Mutations in a minibinder against a Gracilibacillus thioredoxin family protein

A tyrosine in a loop is the most distinctive residue of the site on this target, a thioredoxin family protein from Gracilibacillus. The starting binder has 69 residues and meets the site mainly with its second and third helices. All structures and binding effects described here are computed predictions, not laboratory measurements.

Target sequence: MEDQRIDVYISDNNTECERLVDFLQEADISFTLKNTTENKQHLTDLQKNNIYLTPAIIIDDHYQVIGFQPDKIRRFLRK

Starting binder sequence: SSESVEELLALFKKKLSKFKGDQGINIYDWLLYLAEKGASADELLKIFREAVRQQREIQNLDDEEEEED

This is the structural model for those sequences.
Amino acid sequence: MEDQRIDVYISDNNTECERLVDFLQEADISFTLKNTTENKQHLTDLQKNNIYLTPAIIIDDHYQVIGFQPDKIRRFLRK
Amino acid sequence: SSESVEELLALFKKKLSKFKGDQGINIYDWLLYLAEKGASADELLKIFREAVRQQREIQNLDDEEEEED
Repeated sequence: MEDQRIDVYISDNNTECERLVDFLQEADISFTLKNTTENKQHLTDLQKNNIYLTPAIIIDDHYQVIGFQPDKIRRFLRK
Repeated sequence: SSESVEELLALFKKKLSKFKGDQGINIYDWLLYLAEKGASADELLKIFREAVRQQREIQNLDDEEEEED
């Protein structure tokens, strides 16, 4: 079975980013954290996807959720 | 021109200071980074408008949740 790719884009000092990370950890979901404050190249990745806010999540390099939207995130998770 | 970009950045900073939390700061830092990389005034304005639109879409979802609960 192929594992789902979950990329989570965050910024420092952002309460909504903290909420998203907490949500995923509480749901026991594995993800790759990409901190845009530590590495500005992650902003280029978001820009290519027409995303200009954090937090943002990209699932399987395909589905995108901007902001902390747990109902939409659950729709794209296999778990 | 560089004066046009500088004028837009000052305007963006003023408008983004009204955003809740640190989201305005994060968006401004993003716009400043792009300006340093050579983005034109037109590009920066388009990105600013899209960032505001995305923020309002999220804020509208939060307002809907408040009405239900």

At the start, the binder's Trp30, Ile47, Glu50 and Gln54 surround that tyrosine, the target's Tyr52. Each variant carries mutations in the binder and is compared with the running best, initially the starting design.

1. The I25A, N26S and I47V variant is predicted to bind more strongly. In helix 2, Asn26 only grazes the target, whereas the shorter Ser26 hydrogen-bonds to target Asn14. Val47 in helix 3 rests against target Tyr52 as the isoleucine did, and position 25 makes no steady contact in either form. The new hydrogen bond is a plausible contributor, though its effect is not isolated. All three mutations enter the running best.

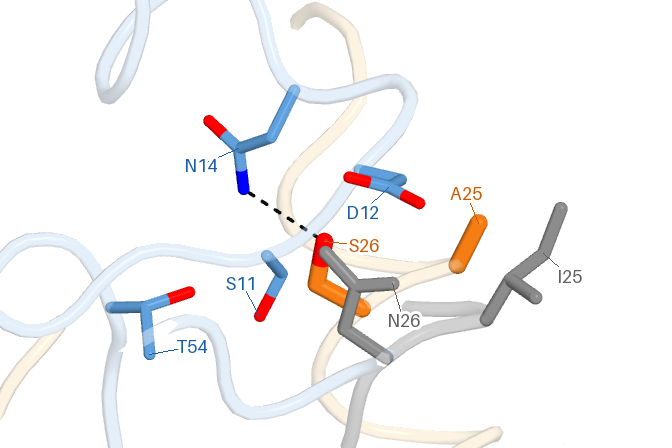
N26S and I25A near target Ser11, Asp12, Asn14 and Thr54, with old side chains in gray, new ones in orange and target residues in blue. Only one of the repeated predictions is pictured each time, with dashes for its possible hydrogen bonds; some don't hold up in repeat predictions, and the text doesn't count them.

2. D22Y and S26N are modeled next, and they appear to impair binding. Asp22, in a binder loop, hydrogen-bonds to both the side chain and the backbone of target Thr15, while Tyr22 only lies against target Asn14. Restoring Asn26 also removes the serine's hydrogen bond to Asn14. The combined loss of polar contacts may explain the decline, and neither mutation is kept.

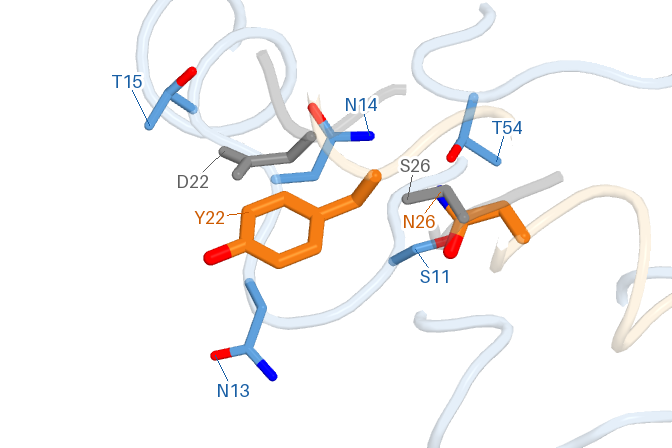
D22Y and S26N beside target Asn13, Asn14, Thr15 and Thr54.

3. Swapping in V47M and A51Q is predicted to leave a much weaker binder. Val47 and Ala51 in helix 3 both touch target Tyr52, and longer side chains may crowd its ring. The variant has no reliable docking position, so this explanation is tentative. The running best is unchanged.

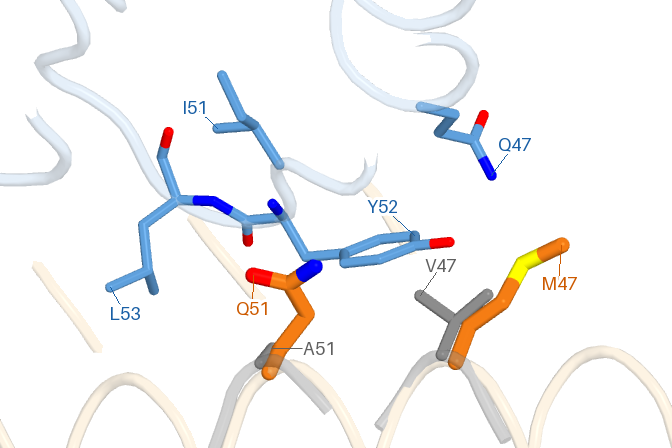
A51Q and V47M, with the variant laid onto the earlier design's pose near target Gln47, Ile51, Tyr52 and Leu53.

4. If Q54L and I58H are introduced, the predicted result is a large impairment. The amide of binder Gln54 hydrogen-bonds to the target backbone at Asn50 and Tyr52, which leucine cannot do. The binder also docks differently: Leu54 contacts target Tyr52 and Leu53, and position 58 leaves target Ile66 for Leu46, Gln47 and Tyr52. The rearrangement obscures each mutation's role, and both are discarded.

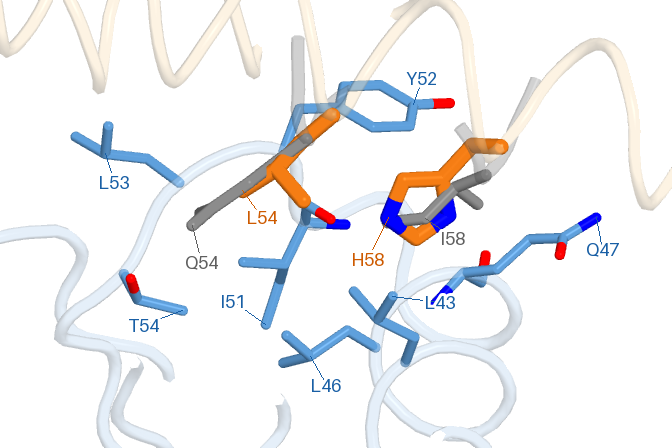
Q54L and I58H, with the old binder laid onto the new pose near target Leu46, Gln47, Tyr52 and Leu53.

5. When Y33M, L34I and A51L are modeled, the complex is strongly destabilized. In helix 2, Tyr33 lies against target Lys40 and Leu43 and Leu34 against target Gln47, but their replacements hardly reach the target. Leu51 contacts target Tyr52 and Leu53, while binder Asp22 loses its hydrogen bonds to target Thr15. Extra bulk at position 51 may push the binder out of place as helix 2 loses its hold. None is retained.

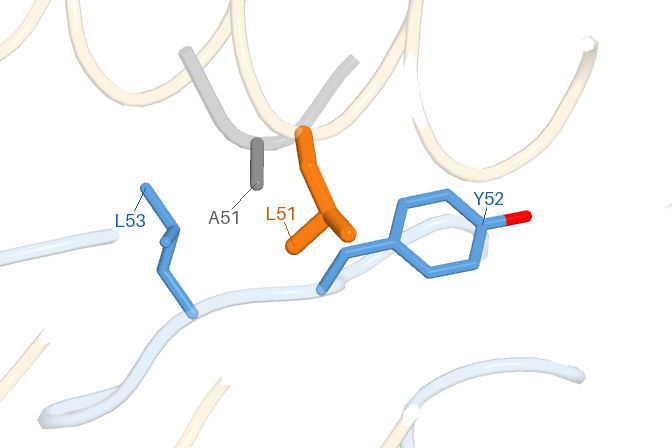
A51L beside target Tyr52 and Leu53.

6. Given E50I, Q54I and Q55F, binding is expected to be greatly diminished. The original polar residues of helix 3 cover target Tyr52, Leu53 and Ile66, with Gln54 also bonding to the target backbone. Hydrophobic replacements might seem suited to these side chains, but the variant cannot be placed with confidence, so there are no dependable contacts to explain the result. The running best stands.

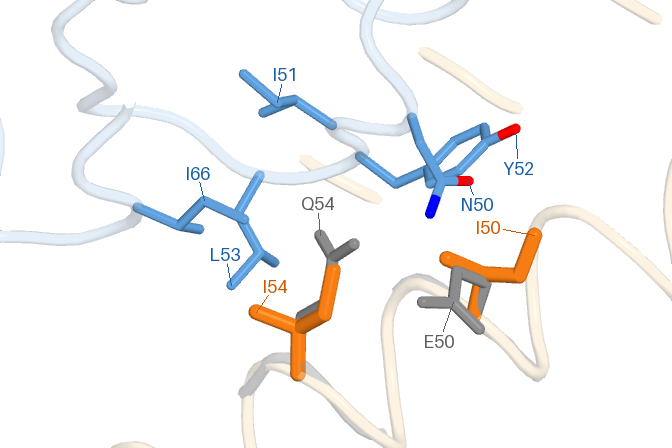
Q54I and E50I, with the variant laid onto the earlier design's pose near target Asn50, Tyr52, Leu53 and Ile66.

7. The W30S and E50K variant is expected to bind more strongly. Trp30 spreads across target Leu43, Leu46, Gln47, Tyr52 and Leu53. Ser30 covers less, but hydrogen-bonds to the backbone of Tyr52 and, through its own backbone, to Gln47. Binder Ser26 and Tyr33 gain hydrogen bonds to the target backbone at Thr54 and Lys40, respectively, suggesting that helix 2 sits closer without the large ring. Lys50 contacts target Tyr52 as the glutamate did. Both mutations are carried forward, their separate effects unknown.

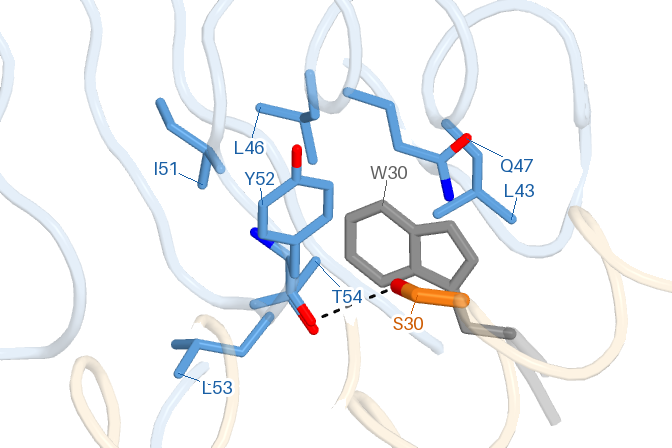
W30S among target Leu43, Leu46, Gln47, Tyr52 and Leu53.

8. Modeled together, Q23Y and Q54Y appear to leave binding essentially unaffected. Gln23 in helix 2 only brushes target Glu16, whereas Tyr23 lies against Glu16, Leu53 and Gly67 and hydrogen-bonds to the backbone of Phe68. Tyr54 still contacts target Ile66 but lacks the glutamine's bonds to the target backbone. A gain at one position may offset a loss at the other. Neither is adopted.

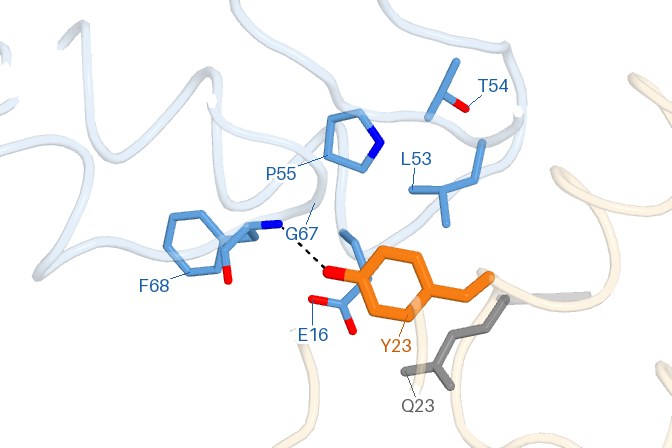
Q23Y near target Glu16, Leu53, Gly67 and Phe68.

9. Substituting A51V and I58M is expected to give a far weaker binder. Val51 presses on target Tyr52, which the alanine only skims. Met58 keeps the isoleucine's contacts with target Ile66 and Gly67 but trades Leu53 for Gln69. Binder Gln54 loses its hydrogen bond to the backbone of target Asn50, consistent with larger neighbors displacing helix 3. The running best remains.

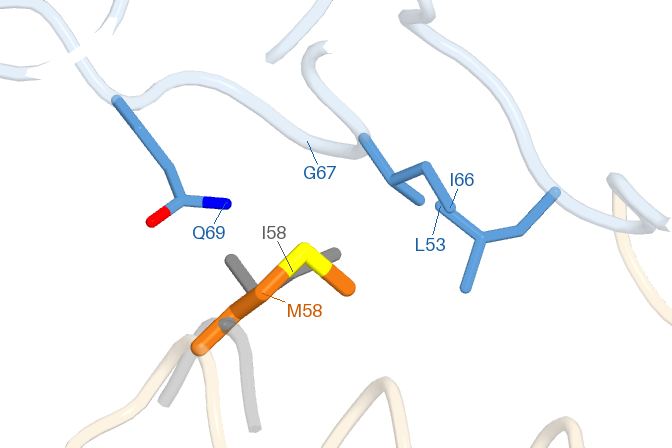
I58M beside target Leu53, Ile66, Gly67 and Gln69.

10. With S30V, Y33F and I58T, the prediction is a large impairment. Val30 still touches target Tyr52 but makes neither of the serine's hydrogen bonds. Phe33 stays against target Lys40 and Leu43, but without a hydroxyl it cannot bond to Thr44 or the Lys40 backbone. Thr58 gives up contact with target Leu53. The missing hydrogen bonds along helix 2 are a likely cause, although the mutations are not separated. All are dropped.

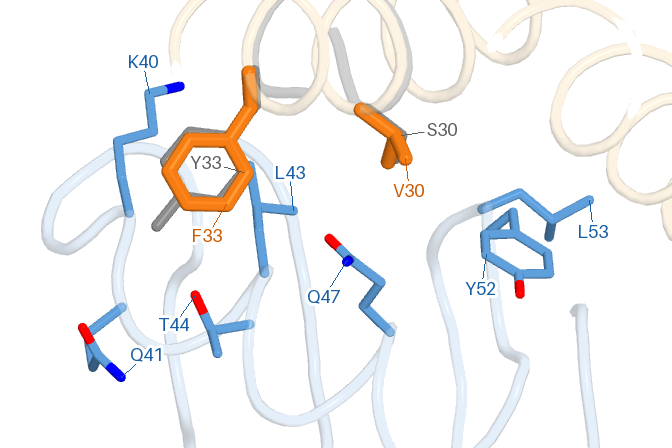
Y33F and S30V near target Lys40, Leu43, Thr44, Gln47 and Tyr52.

11. When D29T and S30A are modeled, the complex is destabilized. Position 29 makes only marginal contact with target Leu43 as either residue. Ala30 retains the contact with target Tyr52 and the bond from its own backbone to target Gln47, but loses the hydrogen bond to the Tyr52 backbone. This suggests that the serine's hydroxyl matters in addition to its small size. The running best keeps Asp29 and Ser30.

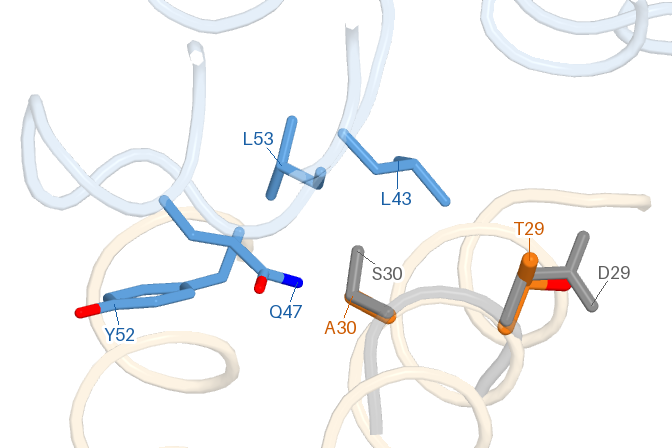
S30A and D29T near target Leu43, Gln47, Tyr52 and Leu53.

12. Given I58A and L61A, binding is expected to improve. Ile58 lies on target Leu53, Ile66 and Gly67, and Leu61 has no steady contact. Both alanines instead touch target Gln69. Smaller side chains may let this stretch of helix 3 settle against the target's loop, though the contacts alone do not show why this outweighs the lost hydrophobic packing. Both mutations join the running best.

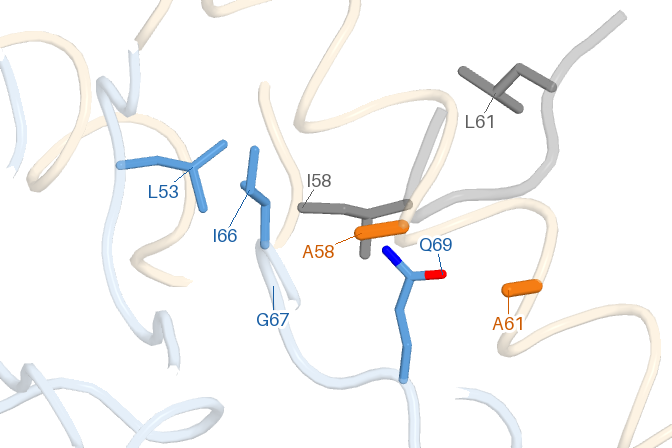
I58A and L61A near target Leu53, Ile66, Gly67 and Gln69.

13. The V47K and A51T variant is predicted to bind much less strongly. Lys47 stays on target Tyr52 and adds a hydrogen bond to Asn50, while Thr51 bears more firmly on Tyr52 and Leu53 than alanine does. In helix 2, however, Ser26 loses its bond to the backbone of target Thr54, and Ile27 and Leu34 leave target Leu53 and Gln47. Added bulk at position 51 may again be shifting the binder. Neither mutation is kept.

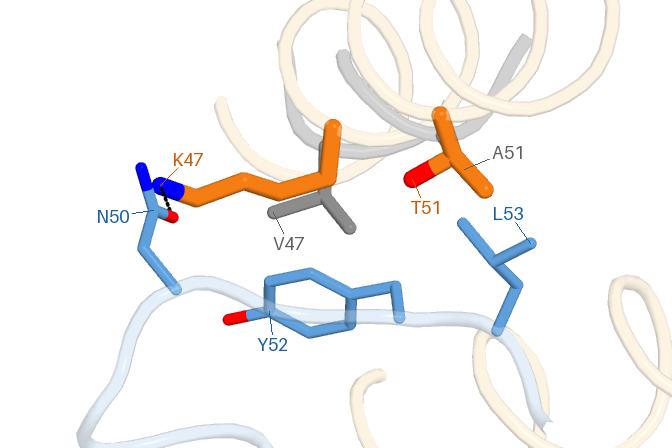
V47K and A51T beside target Asn50, Tyr52 and Leu53.

14. D22E and Y33H, modeled as a pair, appear to make little difference to binding. Glu22 preserves the aspartate's hydrogen bonds to target Thr15 and also reaches Asn13. His33 resembles tyrosine in offering a ring to target Lys40 and Leu43, with a polar group that bonds to Thr44 and the Lys40 backbone. The conserved chemistry plausibly accounts for the result, and the running best is unchanged.

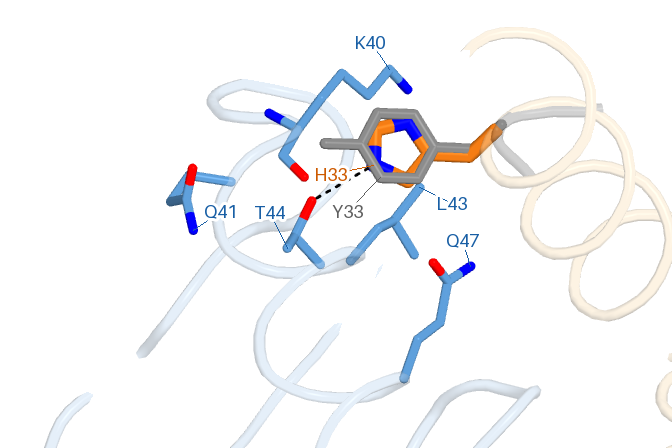
Y33H near target Lys40, Leu43 and Thr44.

15. Swapping in V47I, A58E and A61D is predicted to leave a weaker binder. Ile47 contacts target Tyr52 just as valine does. Both acidic residues lose the alanines' contact with target Gln69: Glu58 lies against target Gly67 and close to Glu16, and Asp61 has no steady partner. Repulsion from Glu16 and the lost packing are likely contributors. The mutations are discarded.

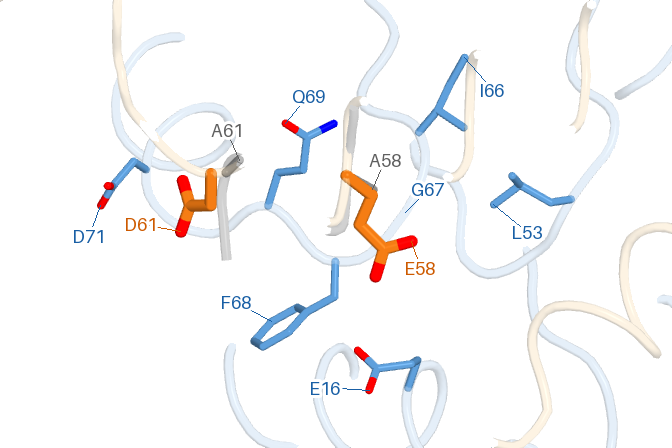
A58E and A61D near target Glu16, Gly67, Gln69 and Asp71.

16. If E7A and Y33H are introduced, no appreciable change in binding is predicted. Position 7 in helix 1 makes no steady contact with the target before or after. His33 keeps its packing against target Lys40 and Leu43 and its hydrogen bond to Thr44, though here it lacks the bond to the Lys40 backbone. That bond therefore seems dispensable when the other contacts hold. The running best stays.

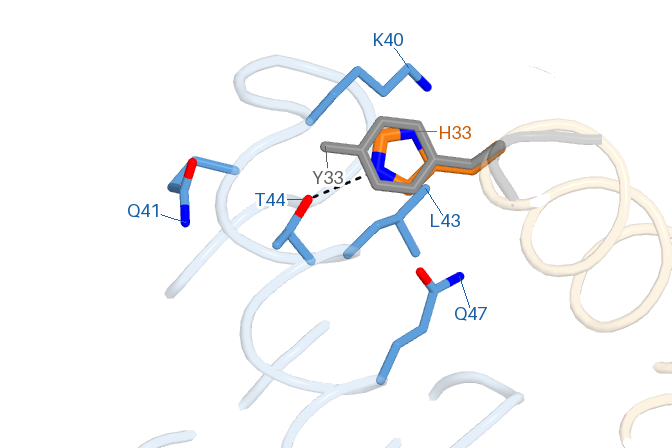
Y33H beside target Lys40, Leu43 and Thr44.

17. When D22E, K50V and E68N are modeled, the complex is about as stable as before. Glu22 again maintains the hydrogen bonds to target Thr15, Val50 takes over the lysine's contact with target Tyr52, and position 68 remains without a steady contact. Position 50 thus seems to supply packing that does not require a positive charge. None is carried forward.

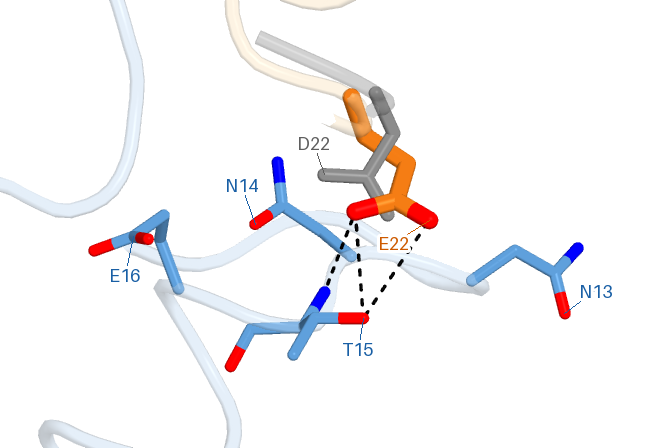
D22E near target Asn13, Asn14, Thr15 and Glu16.

18. Given L34P and A58G, binding is expected to be sharply diminished. Pro34 scarcely reaches target Gln47, where the leucine rests, and Gly58 keeps only a faint contact with target Ile66 and Gln69. Binder Tyr33 also loses its bond to the backbone of target Lys40. Proline and glycine both tend to destabilize helices, which may compound the lost packing. Both are dropped.

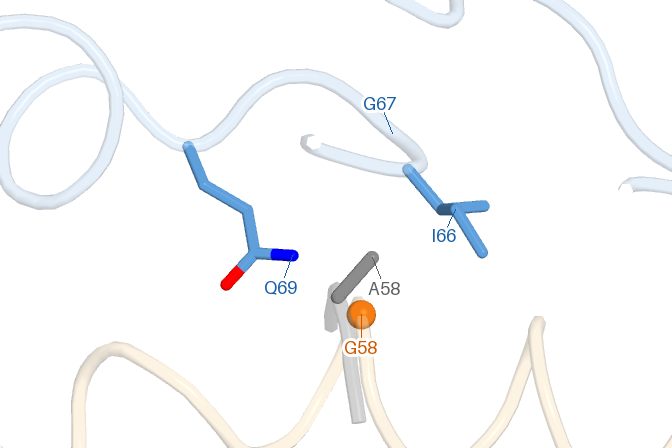
A58G near target Ile66, Gly67 and Gln69.

19. The D22P, Q23S and K37M variant is predicted to bind about as strongly. Pro22 gives up the hydrogen bonds to target Thr15 and lies against Asn14 and Glu16. Position 23 trades a slight contact with target Glu16 for one with Leu53, and Met37 loses the lysine's marginal contact with target Thr44. The Thr15 bonds evidently are not essential, perhaps because proline compensates by stiffening the binder's loop. The running best is retained.

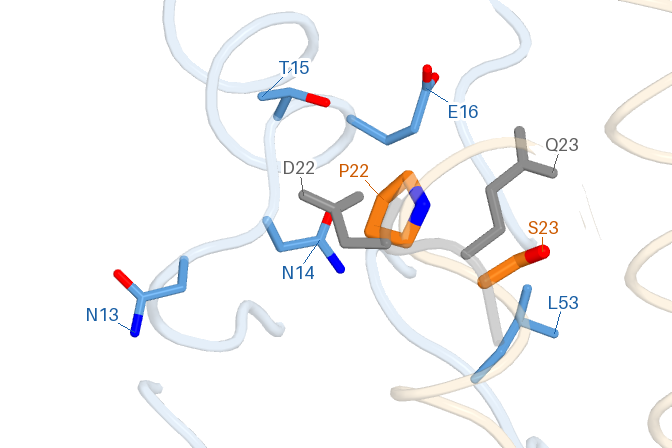
D22P and Q23S near target Asn14, Thr15, Glu16 and Leu53.

The best design overall is variant 12, which combines I25A, N26S, W30S, I47V, E50K, I58A and L61A. It is predicted to bind far better than the starting design, and its interface is modeled with confidence.

Final binder sequence: SSESVEELLALFKKKLSKFKGDQGASIYDSLLYLAEKGASADELLKVFRKAVRQQREAQNADDEEEEED

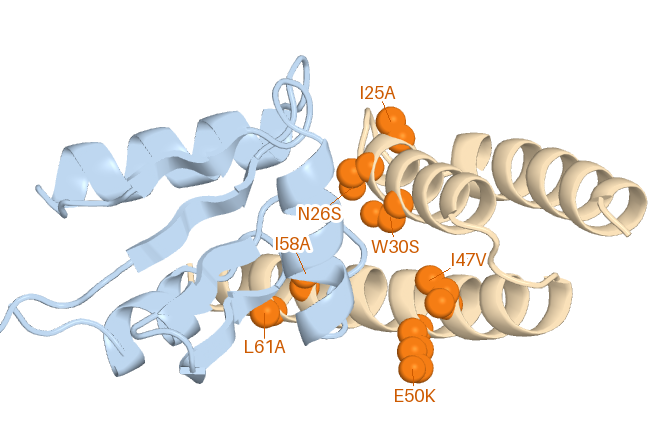
The final complex, with the target in pale blue, the binder in pale orange and side chains that differ from the start as orange spheres.

For this target, the predictions favor a close fit around Tyr52 and hydrogen bonds to the backbone of its loop, although most evidence comes from combined mutations. On binder helix 2, they favor serines at positions 26 and 30, which bond to the target backbone at Thr54 and Tyr52, respectively. Ile27 and Leu34 pack alongside, against target Leu53 and Gln47. Position 33 suits a ring with a polar group, tyrosine or histidine, that can lie on target Lys40 and Leu43 and bond to Thr44.

On binder helix 3, the predictions favor Val47 and either lysine or valine at position 50 against target Tyr52, with alanine at position 51. Gln54 bonds to the target backbone at Asn50 and Tyr52, and its only tolerated replacement among those tried is tyrosine, accompanied by Q23Y. Alanines at positions 58 and 61 fit against target Gln69. At the edges, binder Asp62 forms a salt bridge with target Arg19, and loop position 22 accepts aspartate, glutamate or proline.

The predictions disfavor variants that enlarge position 51, remove the hydrogen-bonding groups at positions 30 and 33, put leucine or isoleucine at position 54, place acidic residues at positions 58 and 61, or introduce proline and glycine into the contacting helices.